Researcher: The target is a MoaD/ThiS family protein from a Deltaproteobacteria bacterium: MWRSSWPTMTRSRKVKVKIKFFAGLRKFSPDGDGFGELSIEDDSTVADILKALKVPPEKPSIILINGVHGDRDSSINDGDTISVFPPVAGG

The starting binder is an antibody Fv: VH: QVQLQESGPGLVAPSQSLSITCTVSGFSLTSDDINWVRQPPGKGLEWLGMIITGGRTYYNSALKSRLSISKDNSKSQVFLKMNSLHTDDTARYYCARMDDKDKFYWGQGTTLTVSS VL: DIVLTQSPASLSASVGETVTITCRASGNVVIPVAWYQQKQGKSPQLLVYYTDQLEDGVPSRFSGSGSGTQYSLKINSLQPDDFGSYYCQHQFQVPYTFGGGTKLEIK

Here is the predicted structure of the unmutated complex.
């Protein structure tokens, strides 16, 4: 009988995150409309999410997590929203 | 049907604290974020902060030292606290649901008057 | 913080006219913008989200557009029910600030 007393050394938890793609990156969302929702491992980074959605690593320039600047190495929490923008025209 | 209703004290003296409760129905606080916005009489809208589904909070930097947002998912309630009230805090206070496409669904708002 | 400069602050127009309200963002990034209508004494009502997506139930005479730092709400063939205040909001980074508003009045 499997119970909480058994080893759990390979157990991983999923977290639910929302992802938003802007401008020319909208096509990388699951339905192509710029929005998506993912269930991914609780130790995932933004880079892991981008890989799962097959986003070429050179395309994102600005990454926001819940409206705060982050990067590809940022860790992810349940309920986070990740916003991904392409490079913008320089001034 | 989505509903949000704000409930607050109405009138508060300067230097005191505000507590407003947003009671929601028709959606879950585990699925959507809640934002707080205020509007002084005859003036525009000012974003105050939000609480995301996972419970983290984000605040307008100008007000951050005085604001606290919390929630109780099981009671479908979100709470806004503001300390050290000033007459300039007189406004209508709104809570708004922010869905997975960032669409705001607004409550009716509750008026706070800060006066001696 | 991103400042949204909304213009004009007030506008008089006649039924049947076409009007454009603009919202200019400080900074140089692509900004998703929402537009709201607010009737006197009422809560704001969503018109446009994500810059150019019309909310369900909003008449097609409303449209949003823009990119970079310049965003617009266009109202074709104004109707009597369209008079009131309009606000833009960006949802790029916190704080999710609003424009100063545009009061649209009947001429």
């Amino acid at each position: 009988m499997w119970r909480s007393s058994w080893p759990t050394m390979t157990r991983s938890r999923k977290v639910k995150v929302k992802i938003k793609f802007f401008a020319g990156l909208r096509k990388f969302s699951p339905d192509g409309d710029g929005f998506g929702e993912l269930s991914i491992e609780d130790d995932s980074t933004v880079a892991d999410i981008l890989k799962a959605l097959k986003v070429p690593p050179e395309k994102p320039s600005i990454i926001l997590i819940n409206g705060v600047h982050g990067d590809r190495d940022s860790s992810i929490n349940d309920g986070d929203t990740i916003s991904v923008f392409p490079p913008v025209a320089g001034g | 049907q989505v509903q949000l209703q704000e409930s607050g004290p109405g009138l508060v003296a300067p230097s005191q604290s505000l507590s407003i409760t947003c009671t929601v129905s028709g959606f879950s606080l585990t699925s959507d974020d809640i934002n707080w916005v205020r509007q002084p009489p005859g003036k525009g809208l000012e974003w105050l902060g939000m609480i995301i589904t996972g419970g983290r909070t984000y605040y307008n930097s100008a007000l951050k030292s005085r604001l606290s947002i919390s929630k109780d998912n099981s009671k479908s309630q979100v709470f806004l606290k503001m300390n050290s009230l000033h007459t300039d805090d007189t406004a209508r206070y709104y809570c708004a649901r922010m869905d997975d496409k960032d669409k705001f669904y607004w409550g009716q708002g509750t008026t706070l008057t800060v006066s001696s | 913080d991103i400042v949204l400069t909304q213009s004009p602050a007030s506008l008089s127009a006649s039924v049947g006219e076409t009007v454009t309200i603009t919202c200019r963002a400080s900074g140089n990034v692509v900004i998703p913008v929402a537009w709201y209508q607010q009737k006197q004494g009422k809560s704001p009502q969503l018109l446009v989200y994500y810059t150019d997506q019309l909310e369900d139930g909003v008449p097609s005479r409303f449209s949003g557009s823009g990119s970079g730092t310049q965003y617009s709400l266009k109202i074709n063939s104004l109707q009597p029910d369209d008079f009131g205040s309009y606000y833009c909001q960006h949802q790029f980074q916190v704080p999710y600030t609003f424009g100063g508003g545009t009061k649209l009045e009947i001429k």

Where do they meet?

Modeller: The heavy chain covers target K18, K20, F35 and the N66 loop, while the light chain lies against hydrophobic F22, I62, L64 and F85. All structures and binding outcomes here are computed, not measured. Binder residues are marked heavy or light and numbered sequentially along each chain; unmarked residues are the target's. Each design is compared with the reference, the best so far.

Researcher: Heavy I52 touches N66, and light V29 touches V88. Is heavy I52L/light V29K better, worse or equivalent?

Modeller: A far worse predicted binder. No reliable pose emerges, so contacts cannot explain why.

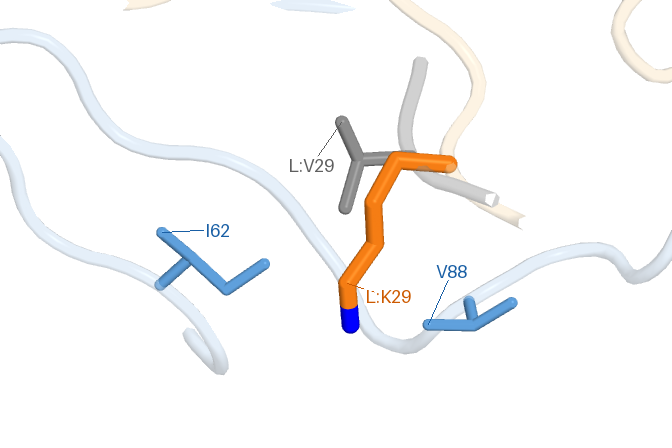
Light V29K near target I62 and V88, with the old side chain gray, the new orange and target residues blue. The close-ups each come from a single predicted structure, whose polar contacts are dashed; the discussion ignores those that don't recur across predictions.

Researcher: Heavy T53 grazes G79; light Y50 touches F22 and F35 and hydrogen-bonds to F21's backbone. How would heavy T53Y/light Y50F change engagement?

Modeller: It weakens predicted engagement. Heavy Y53 gains hydrogen bonds to the G79 and D80 backbones, but light F50 lacks the hydroxyl for F21, and heavy K101 loses its D33 salt bridge. Those losses may dominate.

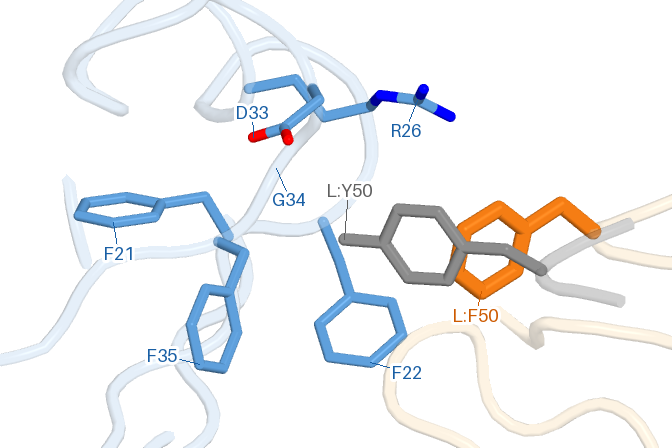
Light Y50F near target F21, F22 and F35.

Researcher: Light V29 touches V88; light V94 pairs backbones with G67. Rate light V29R/V94L for affinity.

Modeller: Positive, by prediction, making this the reference. Light R29 adds I62 contact and a hydrogen bond to P86's backbone, while light L94 retains the pairing. Arginine's reach may help, but neither edit is isolated.

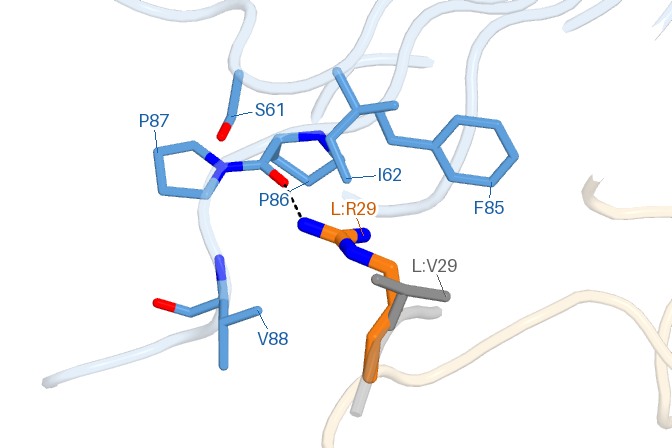
Light V29R near target I62, P86 and V88.

Researcher: Heavy D100 rests against K18; light Q93 hydrogen-bonds to H69. Heavy D100I/light Q93I: keep, cut or indifferent?

Modeller: Keep; predicted binding improves greatly, and this becomes the reference. Heavy I100 spans K18, G36 and E37, and light I93 meets L64 and H69. Together they probably bury more surface without the cost of stripping water from polar groups.

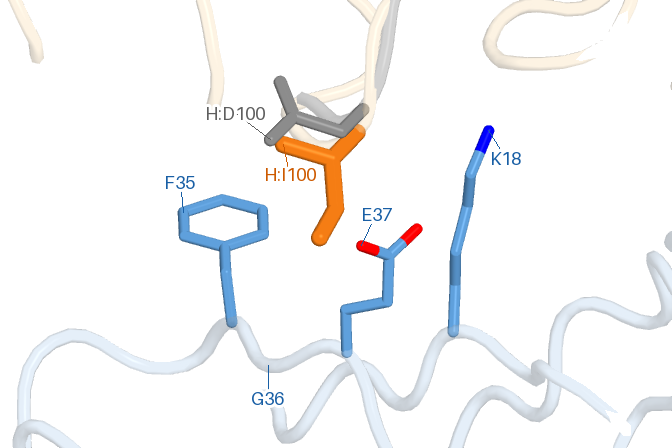
Heavy D100I near target K18, G36 and E37.

Researcher: Heavy D102 salt-bridges K20; light Y50 contacts F21, F22, R26 and F35. Is heavy D102Y/light Y50L good or bad news?

Modeller: Neither, by prediction, so the reference stays. Heavy Y102 meets K20 and F22 and hydrogen-bonds to S83, perhaps offsetting the lost bridge and light L50 reaching only F35.

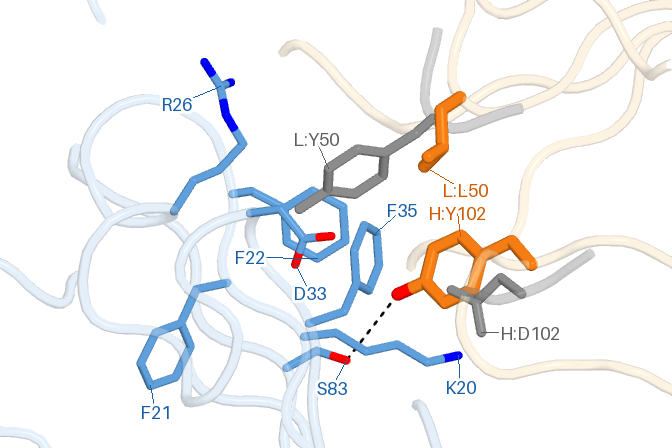
Light Y50L and heavy D102Y near target K20, F22, F35 and S83.

Researcher: Heavy T53 skims K18 and G79; light I93 touches L64 and H69. Evaluate heavy T53I/light I93V.

Modeller: A far worse predicted binder. Heavy I53 presses on G79, while light V93 scarcely reaches its neighbours. Either the lost threonine hydroxyl or the looser packing could matter.

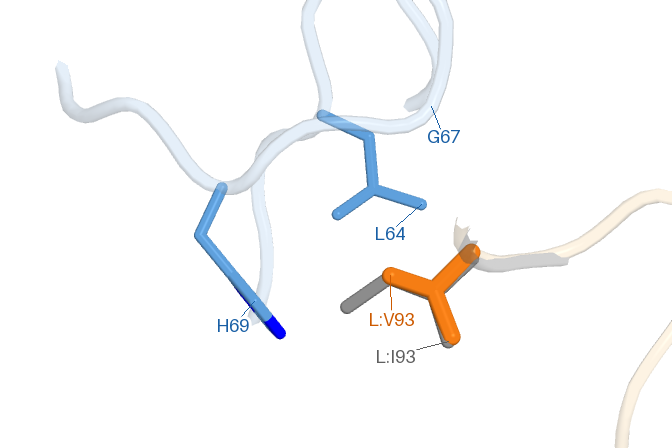
Light I93V near target L64 and H69.

Researcher: Heavy I100 covers K18, G36 and E37; light D52 has no lasting contact. How would heavy I100L/light D52E affect engagement?

Modeller: Predicted engagement is about unchanged, and the reference stays. Heavy L100 retains only K18, apparently enough, and light E52 remains unengaged.

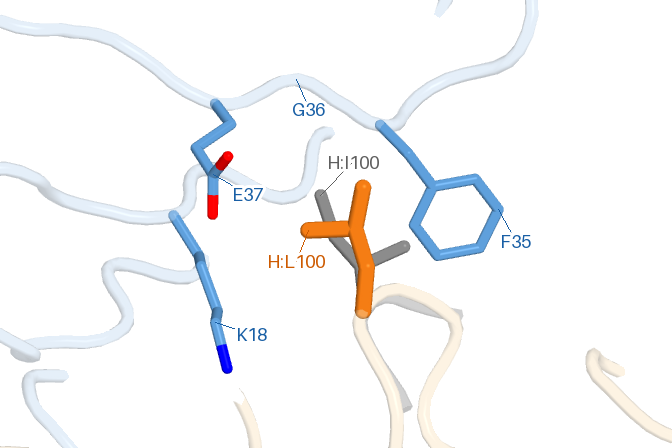
Heavy I100L near target K18, G36 and E37.

Researcher: Light R29 and light Y50 hydrogen-bond to the P86 and F21 backbones, respectively. Rate light R29F/Y50W.

Modeller: Strongly negative for predicted affinity. Light F29 touches I62 and V88, and light W50 adds G34, but both bonds vanish. Tryptophan's larger ring may fit poorly.

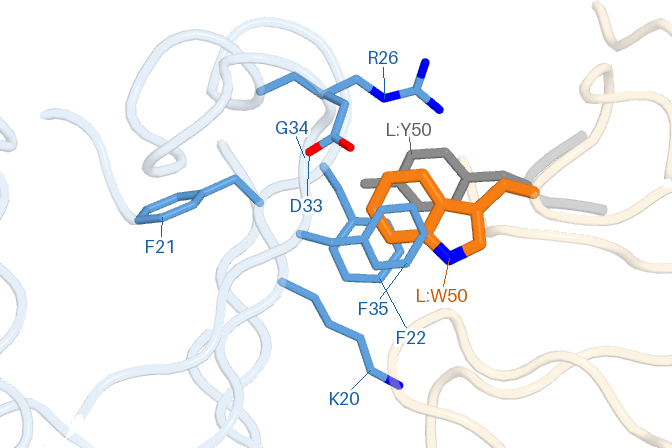
Light Y50W near target F21, F22, G34 and F35.

Researcher: Light R29 contacts I62, P86 and V88; light I93 contacts L64 and H69. Your call on light R29P/I93V?

Modeller: Indifferent; predicted binding is flat, and the reference stays. Light P29 keeps only V88, while light V93 holds both partners. Valine is tolerated here, suggesting heavy T53I contributed to the earlier drop.

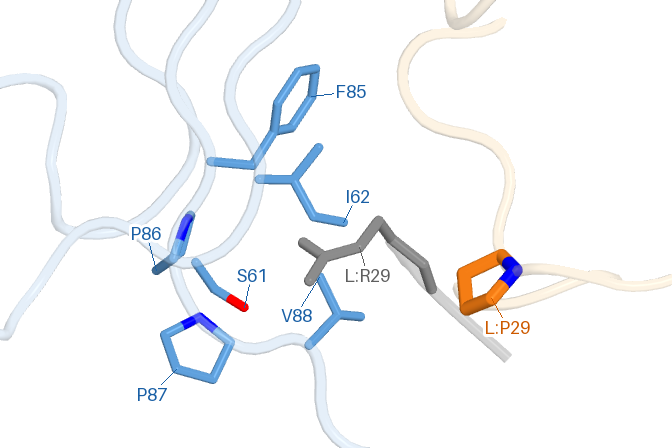
Light R29P near target I62, P86 and V88.

Researcher: Heavy I100 lies along K18, G36 and E37; light Y50 bonds to F21 beside F22 and F35. Is heavy I100E/light Y50W good or bad news?

Modeller: Very bad news for predicted binding. Heavy E100 touches K18 and F35 without a salt bridge, light W50 merely brushes D33, and heavy K101 loses F35. Burying a charge and losing aromatic packing could both hurt.

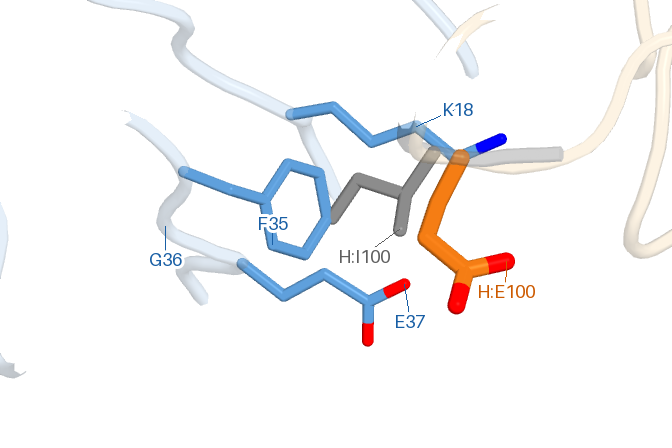
Heavy I100E near target K18 and F35.

Researcher: Heavy Y58 hydrogen-bonds to N66 and touches V68; light Q53 grazes R26. Evaluate heavy Y58R/light Q53D.

Modeller: A much worse binder in the model. Light D53 bridges to R26 and other contacts appear, but heavy R58 keeps only V68, and heavy M50 leaves N66. The hold on N66 seems to matter more.

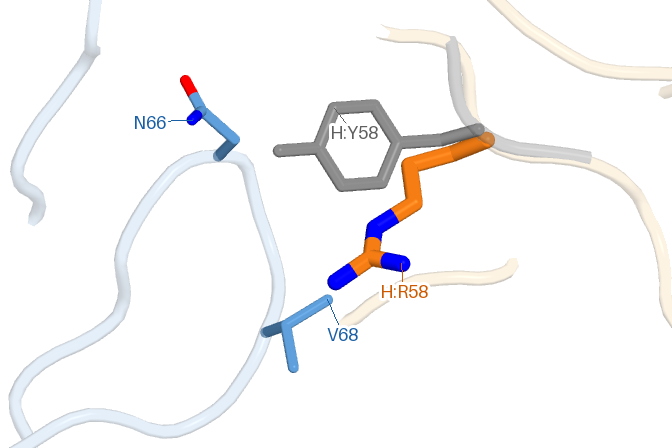
Heavy Y58R near target N66 and V68.

Researcher: Light N28 brushes V88; light L94 pairs with G67. How would light N28R/L94M change engagement?

Modeller: It sharply weakens predicted engagement. Light R28 hydrogen-bonds to G91's backbone and light M94 preserves the pairing, so the contacts leave this unexplained.

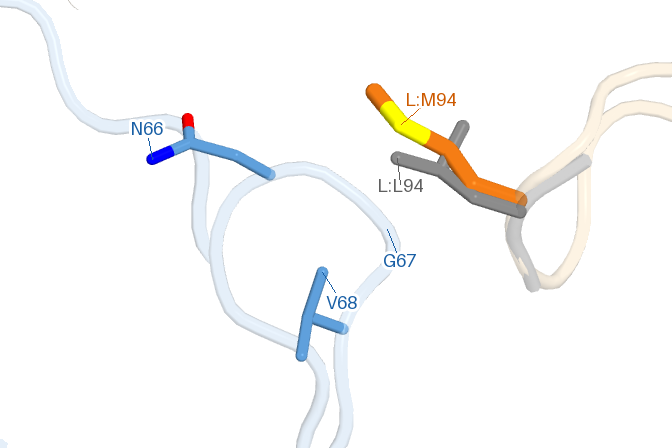
Light L94M near target N66, G67 and V68.

Researcher: Heavy K101 leans on F35, and light L94 on G67. Rate heavy K101Q/light L94I.

Modeller: Negative for predicted affinity. Both contacts survive, and light I94 adds V68. Lost charge or branching near the backbone might be responsible.

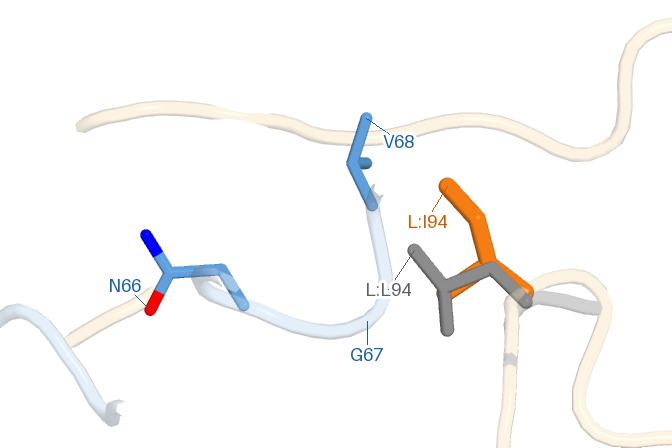
Light L94I near target G67 and V68.

Researcher: Light R29 reaches I62, P86 and V88; light Q53 skims R26. Your call on light R29V/Q53N?

Modeller: Indifferent; predicted binding is level, and the reference stays. Light V29 touches only I62, and light N53 has no stable partner. The P86 bond again looks dispensable.

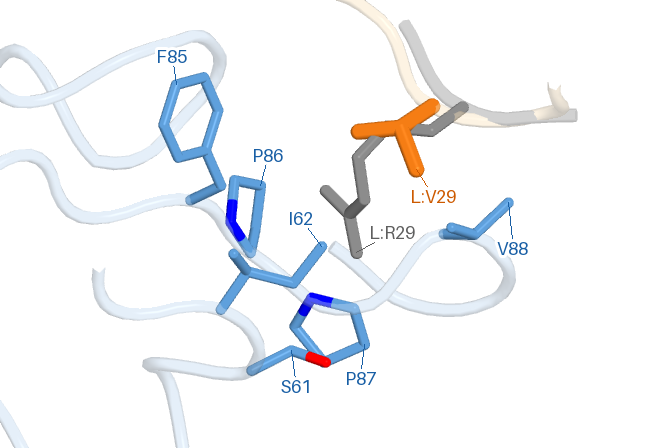
Light R29V near target I62, P86 and V88.

Researcher: Light R29 has those same partners; light P32 sits against F22 and F85. Is light R29V/P32L good or bad news?

Modeller: Good news for predicted binding, and this becomes the reference. Light V29 disengages, light L32 keeps both rings, and light V30 gains F85. Heavy D32 bridges to K18 and heavy I52 meets N66, though some G36 and K20 packing goes. Since light R29V appeared in a neutral design, leucine fitting the aromatic patch is the likelier cause.

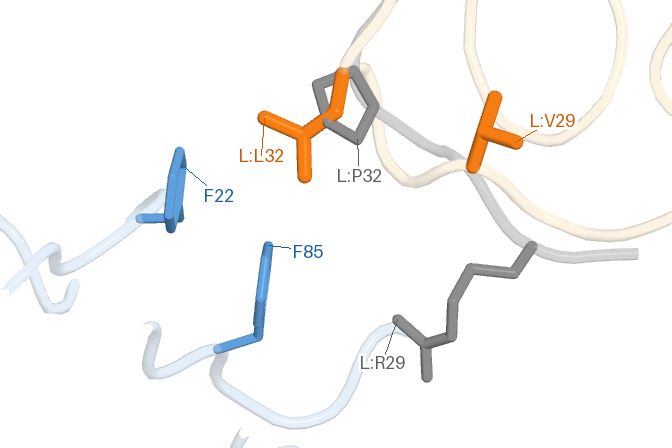
Light R29V/P32L near target F22 and F85, with the old binder laid onto the new pose.

Researcher: Heavy Y58 holds N66 and V68; light Y96 grazes N66 and G67. Evaluate heavy Y58L/light Y96H.

Modeller: A worse predicted binder. Heavy L58 hardly reaches N66, light H96 disengages, and heavy M50 loses N66 while heavy D32 loses its bridge. Tyrosine's ring and hydroxyl again appear suited to this loop.

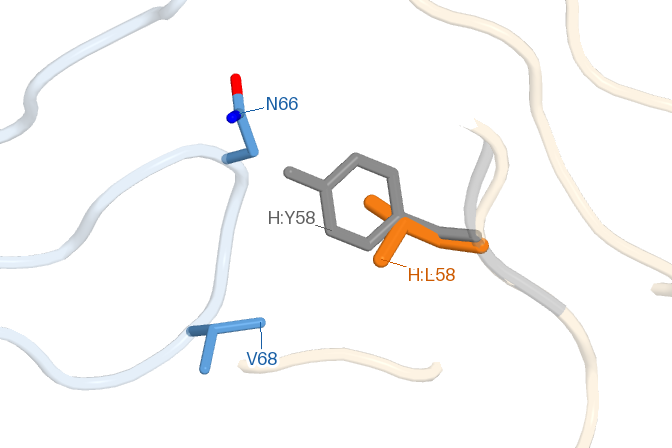
Heavy Y58L near target N66 and V68.

Researcher: Heavy R56 brushes N77; heavy K101 touches F35. How would heavy R56K/K101T change engagement?

Modeller: It weakens modelled engagement. Heavy K56 has no lasting contact, while heavy T101 keeps F35. Both replacements of heavy K101 remove a positive charge, a possible cause, though neither came alone.

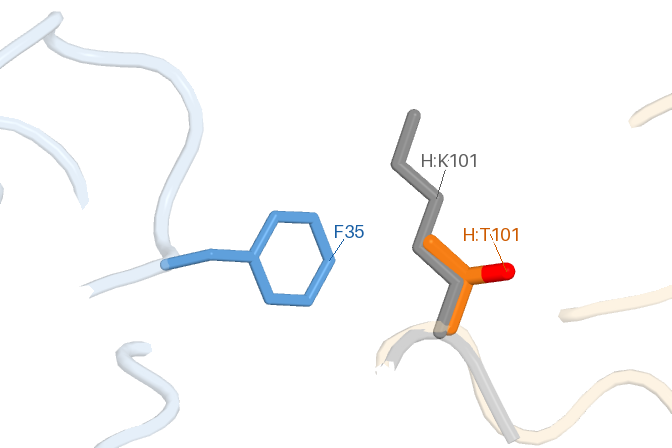
Heavy K101T near target F35.

Researcher: Light V30 touches F85; light Q53 has no regular partner. Light V30F/Q53N: keep, cut or indifferent?

Modeller: Indifferent; predicted binding is flat, so the reference stays. Light F30 adds I62 and V88, while light N53 remains free. Extra coverage there apparently adds little.

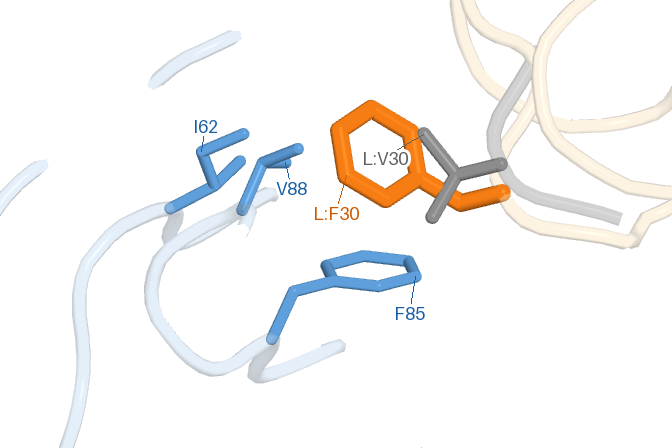
Light V30F near target I62, F85 and V88.

Researcher: Which design is best overall?

Modeller: The one carrying heavy D100I and light P32L/Q93I/V94L, with light V29 restored. Its interface is confidently modelled, and its predicted binding far exceeds the starting design's: VH: QVQLQESGPGLVAPSQSLSITCTVSGFSLTSDDINWVRQPPGKGLEWLGMIITGGRTYYNSALKSRLSISKDNSKSQVFLKMNSLHTDDTARYYCARMDIKDKFYWGQGTTLTVSS VL: DIVLTQSPASLSASVGETVTITCRASGNVVILVAWYQQKQGKSPQLLVYYTDQLEDGVPSRFSGSGSGTQYSLKINSLQPDDFGSYYCQHQFILPYTFGGGTKLEIK

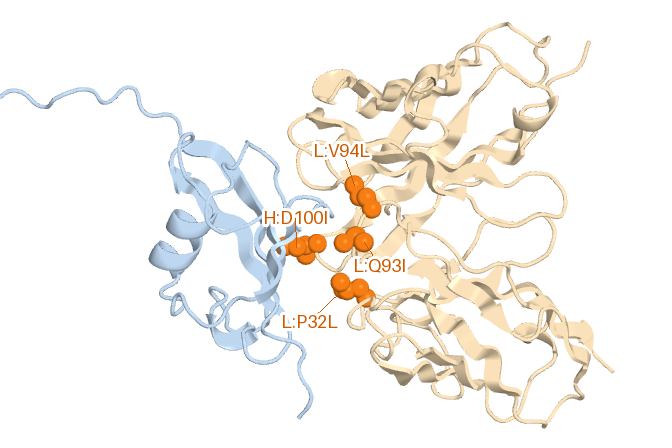
The final complex, with the target pale blue, the binder pale orange and side chains differing from the start as orange spheres.

Researcher: What does this target want from a binder?

Modeller: The predictions favor aliphatic side chains at light 32 against F22 and F85, light 93 against L64 and H69, and heavy 100 along K18. Light F92, never varied, covers I62, L64 and F85. They also favor tyrosines at light 50 and heavy 58, lysine at heavy 101, and leucine at light 94, whose backbone pairs with G67. Light 29 and 30 are more forgiving.

They disfavor tryptophan at light 50, acidic residues at heavy 100, larger residues at heavy 53, and trading the N66 contacts for salt bridges elsewhere. Because the edits came in pairs, each single-position preference remains an inference.